Reading a nanobody interface on a winged helix domain

The surface this nanobody covers is made of helices. It mixes greasy leucine, methionine and tyrosine side chains with polar and charged ones, and it belongs to a winged helix DNA-binding domain-containing protein from Bacillaceae.

Target sequence: MTDKPLNKLNDLIHGKARLGIMSLLMTYGEGDFSFLKDQLGLSDGNLGAHIRKLEEAGYLDVTKLFQNRKPRTLCRLTNEGKDAYADYLATLEEMLYGKERDNHGDKN

Starting nanobody: QVQLVETGGGSVQAGDSLTLSCAASERILINYIIGWYRQVPGKEREPVAALIVIIDLTNYADSVEGRFTISRDNAKNTMYLRMSSLKPEDTAVYYCAALAVSSRRPEYAYWGQGTQVTVSS

Residues are numbered sequentially along each chain, not by an antibody scheme. All structures and binding effects described here are computed predictions, and none has been measured.

At the start, the binder's CDR1 loop lies against the target's L89, E93, L96 and Y97 and also reaches M26, T27 and Y85. CDR2 covers target L19, S23, L24 and Y28, while CDR3 meets M26 and the helix carrying Y85. Each candidate is made from the best design so far, called the parent, and is compared with it.

Problem: What does I30V + L99M, in CDR1 and CDR3, do to the starting design?

Solution: The score is about level, so the parent stays. Binder V30 still rests on target L96 and Y97 and adds E93, but loses the backbone hydrogen bond to Y97. M99 only grazes target M26, which leucine lay against. Both edits keep hydrophobic character, which may be why little changes.

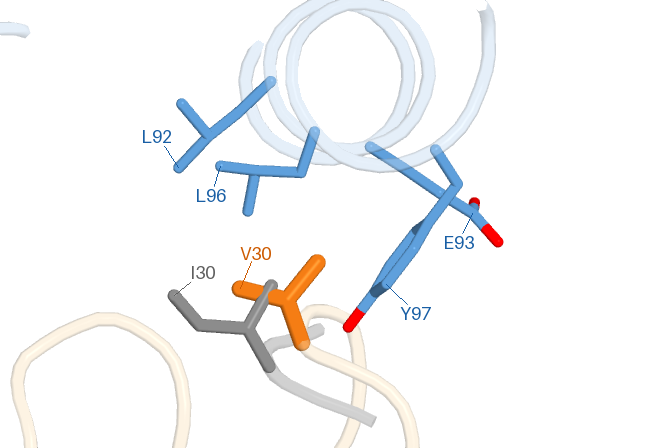
I30V beside target L92, E93, L96 and Y97, with the old side chain gray, the new one orange and target residues blue. Each close-up shows one of several predicted models, with close polar atoms joined by dashes; the description keeps to bonds found in a majority of the models.

Problem: How does L29P + I30L, at neighbouring CDR1 positions, compare?

Solution: It is far superior by the score and becomes the parent. The pose shifts: binder L30 sits against target L92 and Y97, and its backbone hydrogen bond moves from Y97 to E93. Binder R27 gains a salt bridge to E93 and contact with Y97, while N31 gives up its hydrogen bond to E93. P29 hardly meets the target, but proline restricts the backbone and may help set the loop. Neither edit can be credited alone.

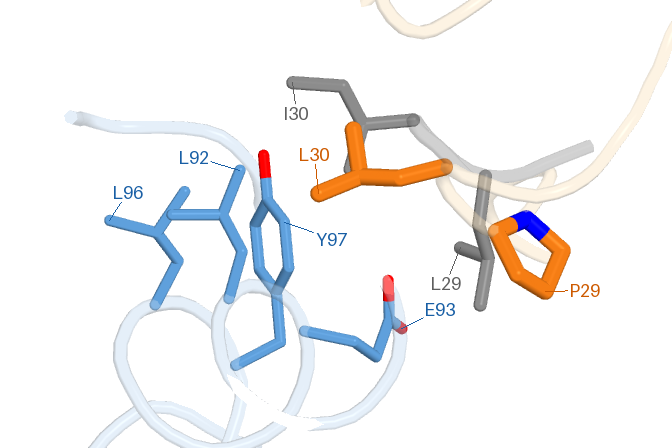
L29P + I30L with target L92, E93, L96 and Y97.

Problem: What follows from I54L + S103A, in CDR2 and CDR3?

Solution: The candidate is far inferior by the score. Binder L54 keeps isoleucine's contacts with target L19 and L89 and adds Y85 and L92, while N31 loses L89. A103 no longer brushes target K82 and D83. Touching more residues evidently does not ensure a better fit, and leucine's shape may suit this spot poorly.

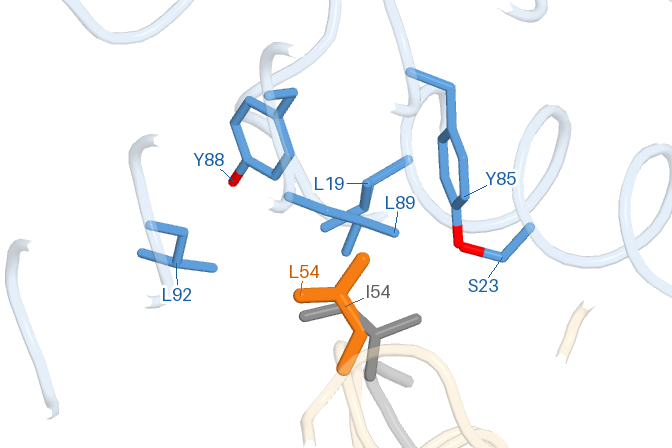
I54L among target L19, Y85, L89 and L92.

Problem: Where does R27L + N31E, both in CDR1, leave the design?

Solution: Far inferior by the score, with no reliable pose to inspect. In the parent, binder R27 pairs with target E93 and N31 lies on L89. The edits remove a positive charge and add a negative one near that glutamate, so unfavorable electrostatics is a reasonable guess.

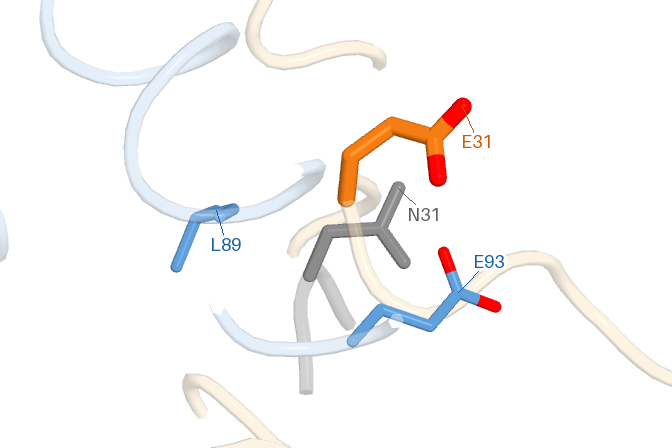
N31E near target L89 and E93.

Problem: What is the effect of Y32F + I54V, in CDR1 and CDR2?

Solution: This pair is superior by the score and is carried forward in the new parent. Binder V54, one carbon smaller than isoleucine, keeps target L89 and lets go of L19. Position 32 makes no lasting target contact as either tyrosine or phenylalanine. The contacts do not explain the gain, which could come from either edit.

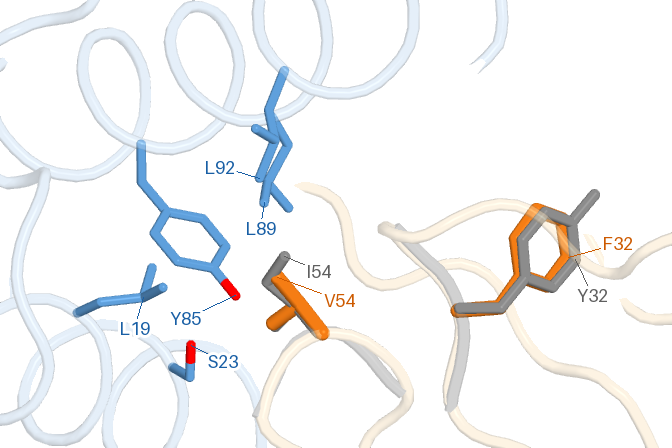
Y32F + I54V with target L19, Y85, L89 and L92.

Problem: How does the CDR3 pair V101I + R105S fare?

Solution: The score hardly moves, and the parent is kept. Binder I101 reaches target Y85, where valine only skimmed M26 and T27. Position 105 stays clear of the target in both forms, and binder L57 loses target Q39. The extra hydrophobic contact brings no net benefit.

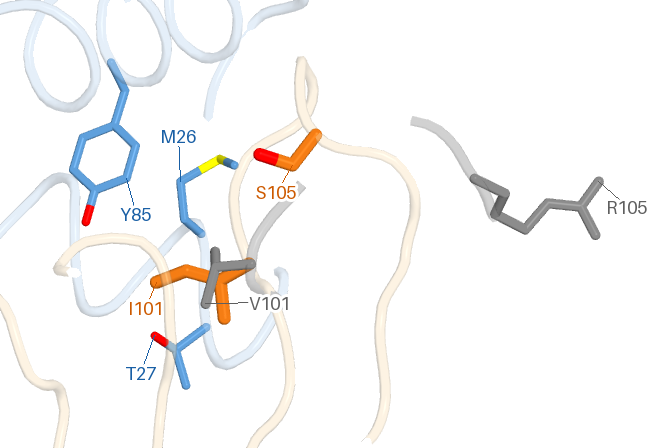
V101I + R105S with target M26, T27 and Y85.

Problem: What happens with L99K + A100N, also in CDR3?

Solution: The result is inferior by the score. Neither position holds a steady target contact before or after, and the one loss, binder L57 on target Q39, also occurs in the preceding level candidate. Two polar replacements might disturb the loop's own packing, but the contacts give no explanation.

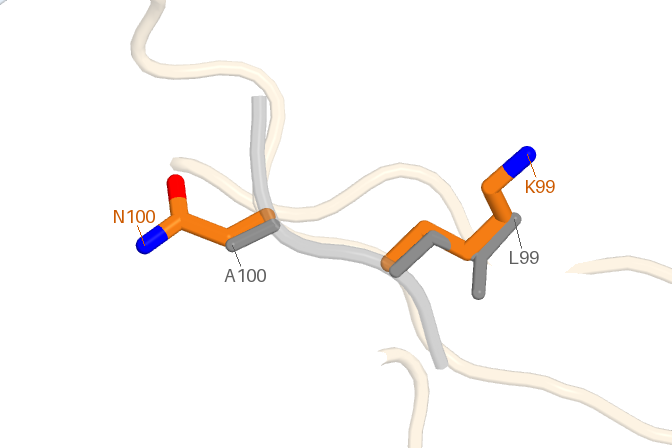
L99K + A100N, with no target residue near enough to be drawn.

Problem: What does the score make of R27N + I33H in CDR1?

Solution: It rates the candidate far inferior. In this parent, binder R27 forms salt bridges with target E93 and E100 and lies along Y97; the short, neutral asparagine keeps none of this. H33 adds a hydrogen bond to target T27, and binder I52 and V101 gain contacts. Losing the arginine plausibly outweighs these additions.

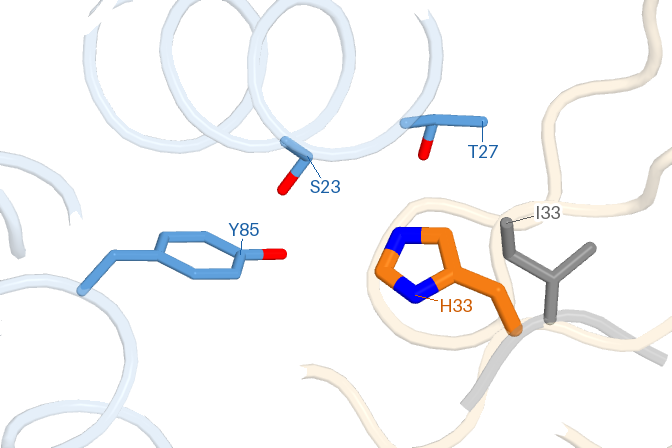
I33H beside target S23, T27 and Y85.

Problem: And if R27N comes with another CDR1 edit, as R27N + L30I?

Solution: This too is far inferior by the score, and no dependable pose emerges. The edits alter both binder residues that lie against target Y97 and bond with E93. Every replacement of R27 has accompanied a large drop, which suggests that it anchors the loop, though it is never edited alone.

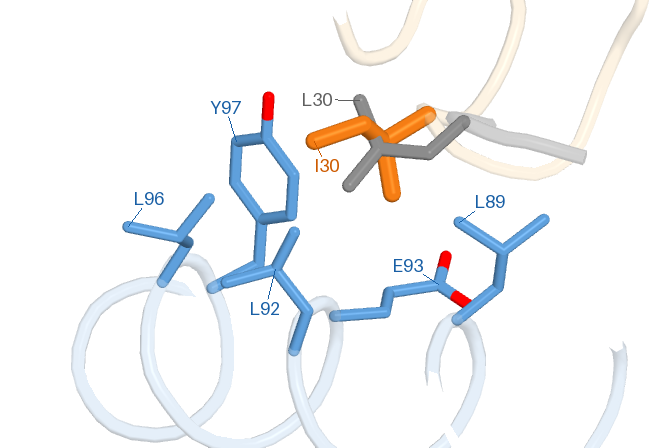
L30I with target L92, E93, L96 and Y97.

Problem: How does V54L + S103T, in CDR2 and CDR3, turn out?

Solution: By the score it is far inferior. Binder L54 touches target L19 instead of L89, while T103 keeps serine's contact with K82. Leucine at 54 has now fared badly twice, but position 103 changes both times, so the blame cannot be divided.

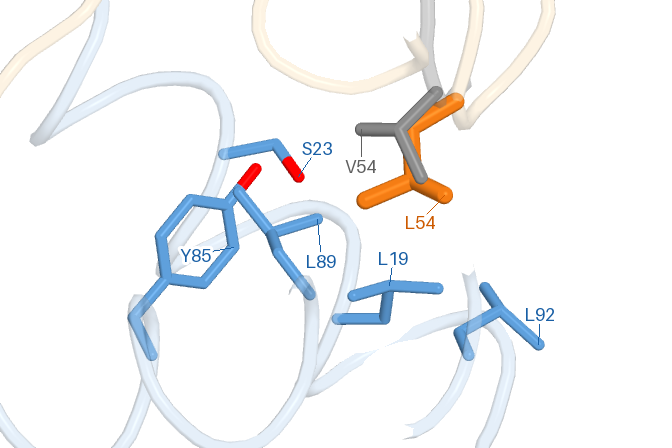
V54L among target L19, Y85, L89 and L92.

Problem: What comes of N59T + S102A, in CDR2 and CDR3?

Solution: A design far inferior by the score. Binder T59 lies against target L24 and Y28 and hydrogen bonds to Y28 and Q39, where asparagine made only glancing contact. A102 grazes target A86 instead of M26. Elsewhere binder I52 and V101 gain contacts, while I55 loses target G20 and L57 loses Q39. These mixed changes do not account for so large a drop.

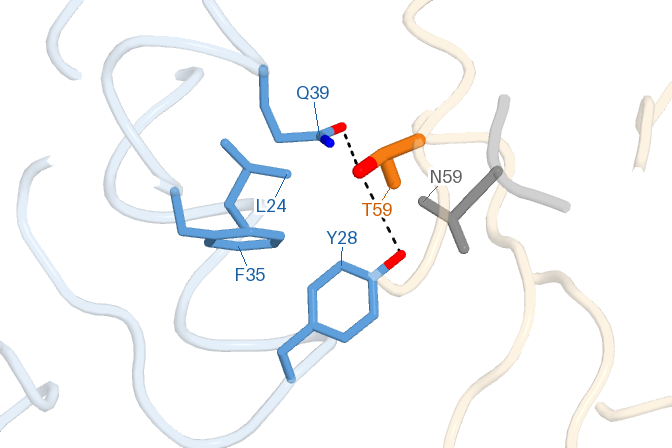
N59T with target L24, Y28, F35 and Q39.

Problem: How does N31S + V54I, in CDR1 and CDR2, measure up?

Solution: It is inferior to the parent by the score. Binder I54 regains target L19 while keeping L89, but the shorter S31 only just reaches L89, which asparagine rested on. Thinner cover over that leucine may be the cost.

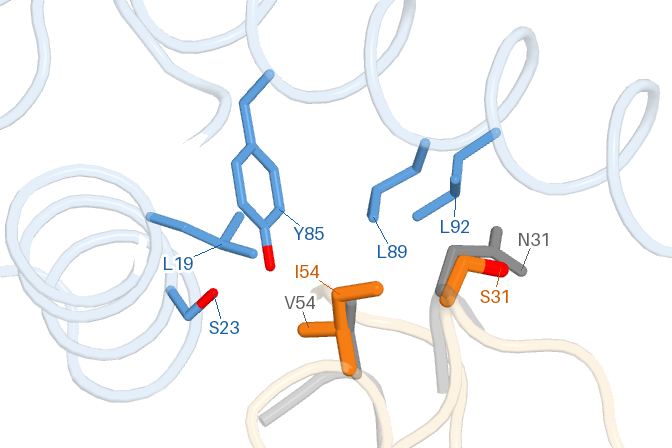
N31S + V54I with target L19, Y85, L89 and L92.

Problem: What if V54I is paired with a CDR3 edit, as V54I + V101I?

Solution: The score is essentially unchanged, and the parent remains. Binder I54 again spans target L19 and L89, and I101 settles against M26. Isoleucine thus seems acceptable at 54, which points tentatively to N31S as the trouble in the previous candidate.

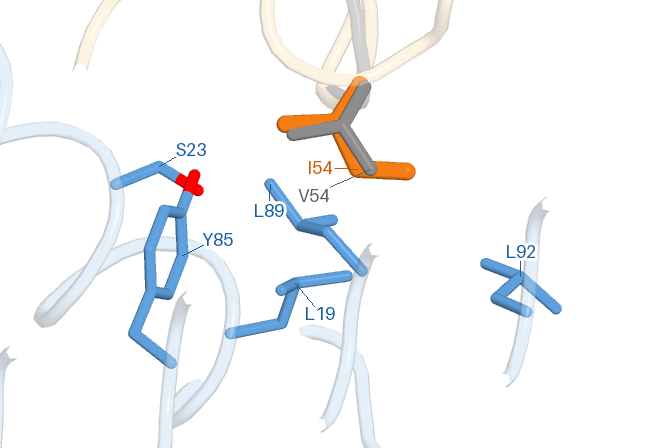
V54I among target L19, Y85, L89 and L92.

Problem: What does I33Y + R104H, in CDR1 and CDR3, bring?

Solution: The pair proves inferior by the score. Binder Y33 keeps contact with target T27, adds a hydrogen bond to it and reaches M26. H104, shorter than arginine and mostly uncharged, loses the salt bridge to target D83. Either the lost charge or the bulky ring could be responsible.

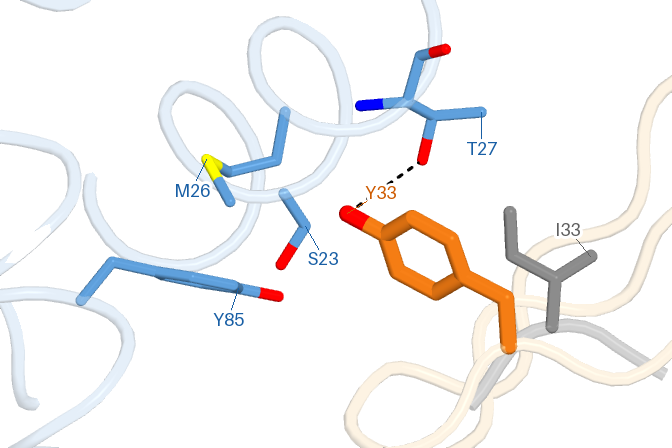
I33Y beside target S23, M26, T27 and Y85.

Problem: How does the design respond to L30D + N59G, in CDR1 and CDR2?

Solution: It becomes far inferior by the score, and its pose is uncertain. Aspartate replaces the binder leucine that covered target L92 and Y97, bringing negative charge to a greasy patch beside E93. That seems the likelier cause, since binder N59 hardly touched the target, though glycine could also loosen the backbone.

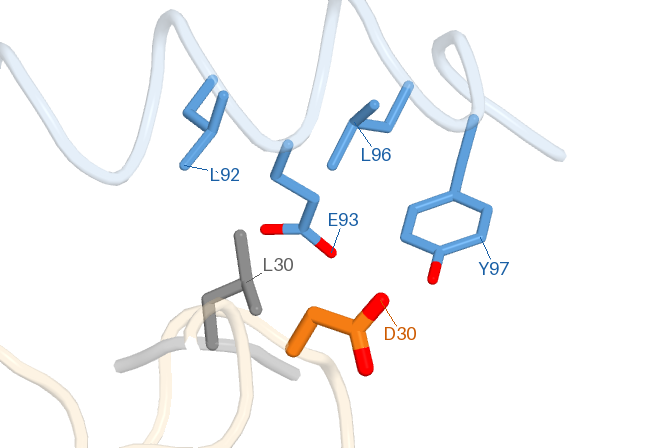
L30D near target L92, E93, L96 and Y97.

Problem: What about L30E + S102H, in CDR1 and CDR3?

Solution: The score marks it far inferior. The pose shifts, and binder E30 keeps the backbone bond to target E93 and hydrogen bonds to Y97, but trades L92 for L96. H102 only brushes target A86. A carboxylate is probably a poor substitute for leucine here, even with a polar partner.

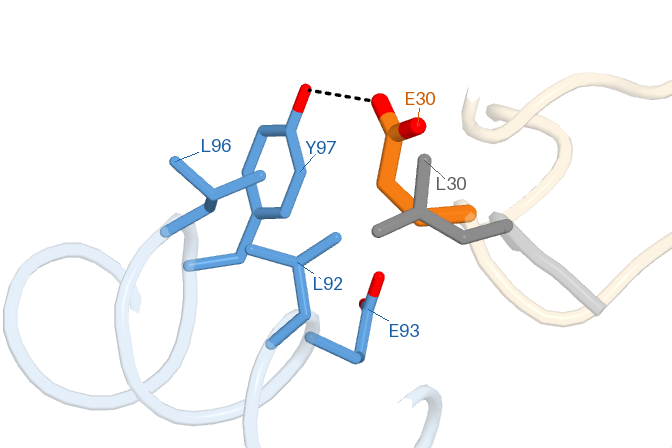
L30E near target L92, E93, L96 and Y97.

Problem: What results from I52P + R104L, in CDR2 and CDR3?

Solution: The candidate is about even with the parent by the score and does not replace it. Binder P52 touches target T27 as isoleucine did, and L104 loses the salt bridge to D83. Nearby, binder V54 gains target L19 while I55 leaves G20 and S23. The salt bridge looks dispensable, unless proline compensates, which casts more suspicion on the earlier I33Y.

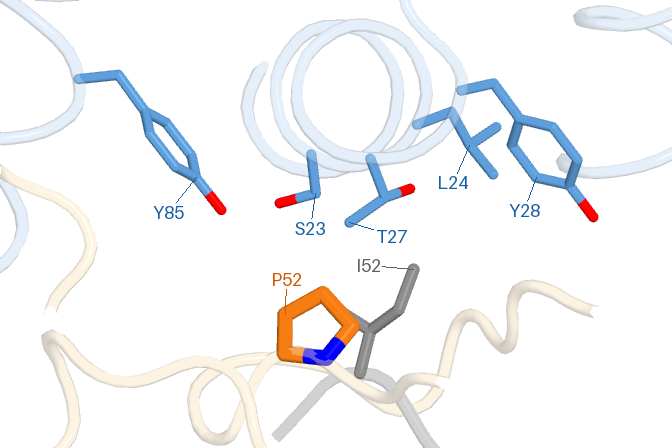
I52P with target S23, L24, T27 and Y28.

Problem: How does L30M + V54A, in CDR1 and CDR2, perform?

Solution: It comes out far inferior by the score. Binder M30 keeps target L92 but loses Y97 and the backbone bond to E93. A54 still touches target L89, with less side chain to offer. Hydrophobic character alone appears insufficient, although the two effects cannot be separated.

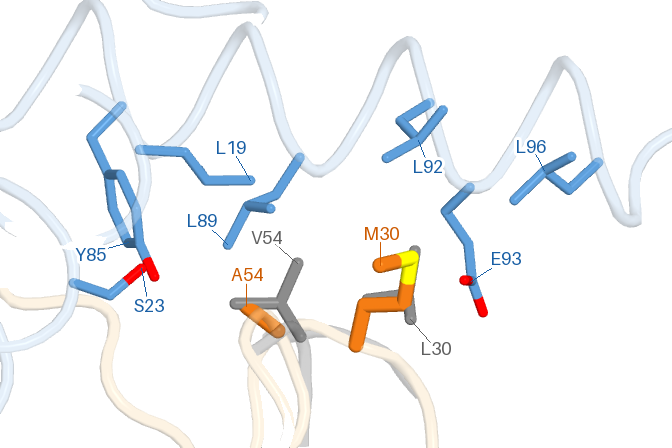
L30M + V54A with target L19, L89, L92, E93 and L96.

Problem: What does L30I + V54I, restoring both starting isoleucines, do?

Solution: The design is far inferior by the score. Binder I30 keeps target L92 and the backbone bond to E93 but no longer lies on Y97. I54 adds target L19, and binder S103 gains a hydrogen bond to D83. Because V54I was tolerated alongside V101I, L30I is the stronger suspect; its branch close to the backbone may not fit this loop.

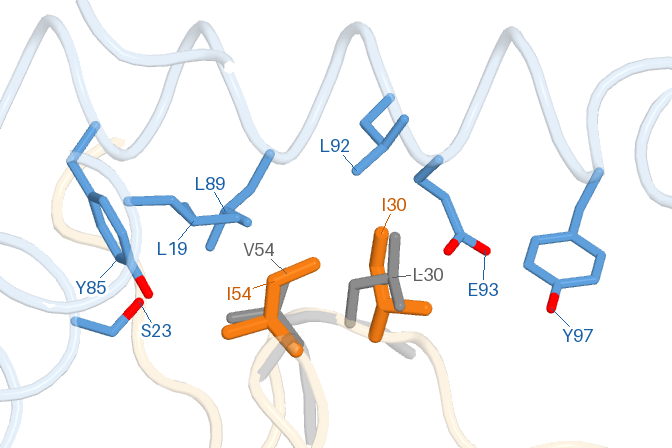
L30I + V54I with target L19, L89, L92, E93 and Y97.

The best design overall carries L29P + I30L + Y32F + I54V. It is far superior to the start by the score, and its predicted interface is moderately confident.

Final nanobody: QVQLVETGGGSVQAGDSLTLSCAASERIPLNFIIGWYRQVPGKEREPVAALIVVIDLTNYADSVEGRFTISRDNAKNTMYLRMSSLKPEDTAVYYCAALAVSSRRPEYAYWGQGTQVTVSS

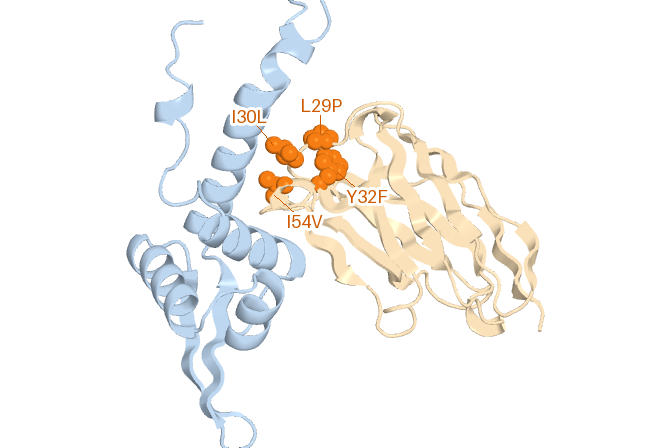
The whole final complex, with the target pale blue, the binder pale orange and the side chains that differ from the start as orange spheres.

What does this target want from a binder? The predictions favor a CDR1 that engages target L92, E93, Y97 and E100. Binder position 27 is best as arginine, long and positive enough to pair with both glutamates. Position 30, following proline at 29, is best as leucine, covering target L92 and Y97 while its backbone bonds to E93.

Around target L89, the predictions favor asparagine at binder 31 and a modest β-branched side chain at 54, valine or isoleucine. Hydrophobic binder residues complete the interface: I33 and I52 on target T27, I55 on L19, G20 and S23, and L57 on L24 and Q39. In CDR3, binder S103 meets target K82, while the salt bridge from R104 to target D83 appears optional.

The predictions disfavor losing binder R27, acidic residues at 30 or 31, rings at 33, and leucine or alanine at 54, though all of this is inferred from paired edits. They also warn against adding contacts for their own sake, since several candidates gain hydrogen bonds and are still inferior by the score.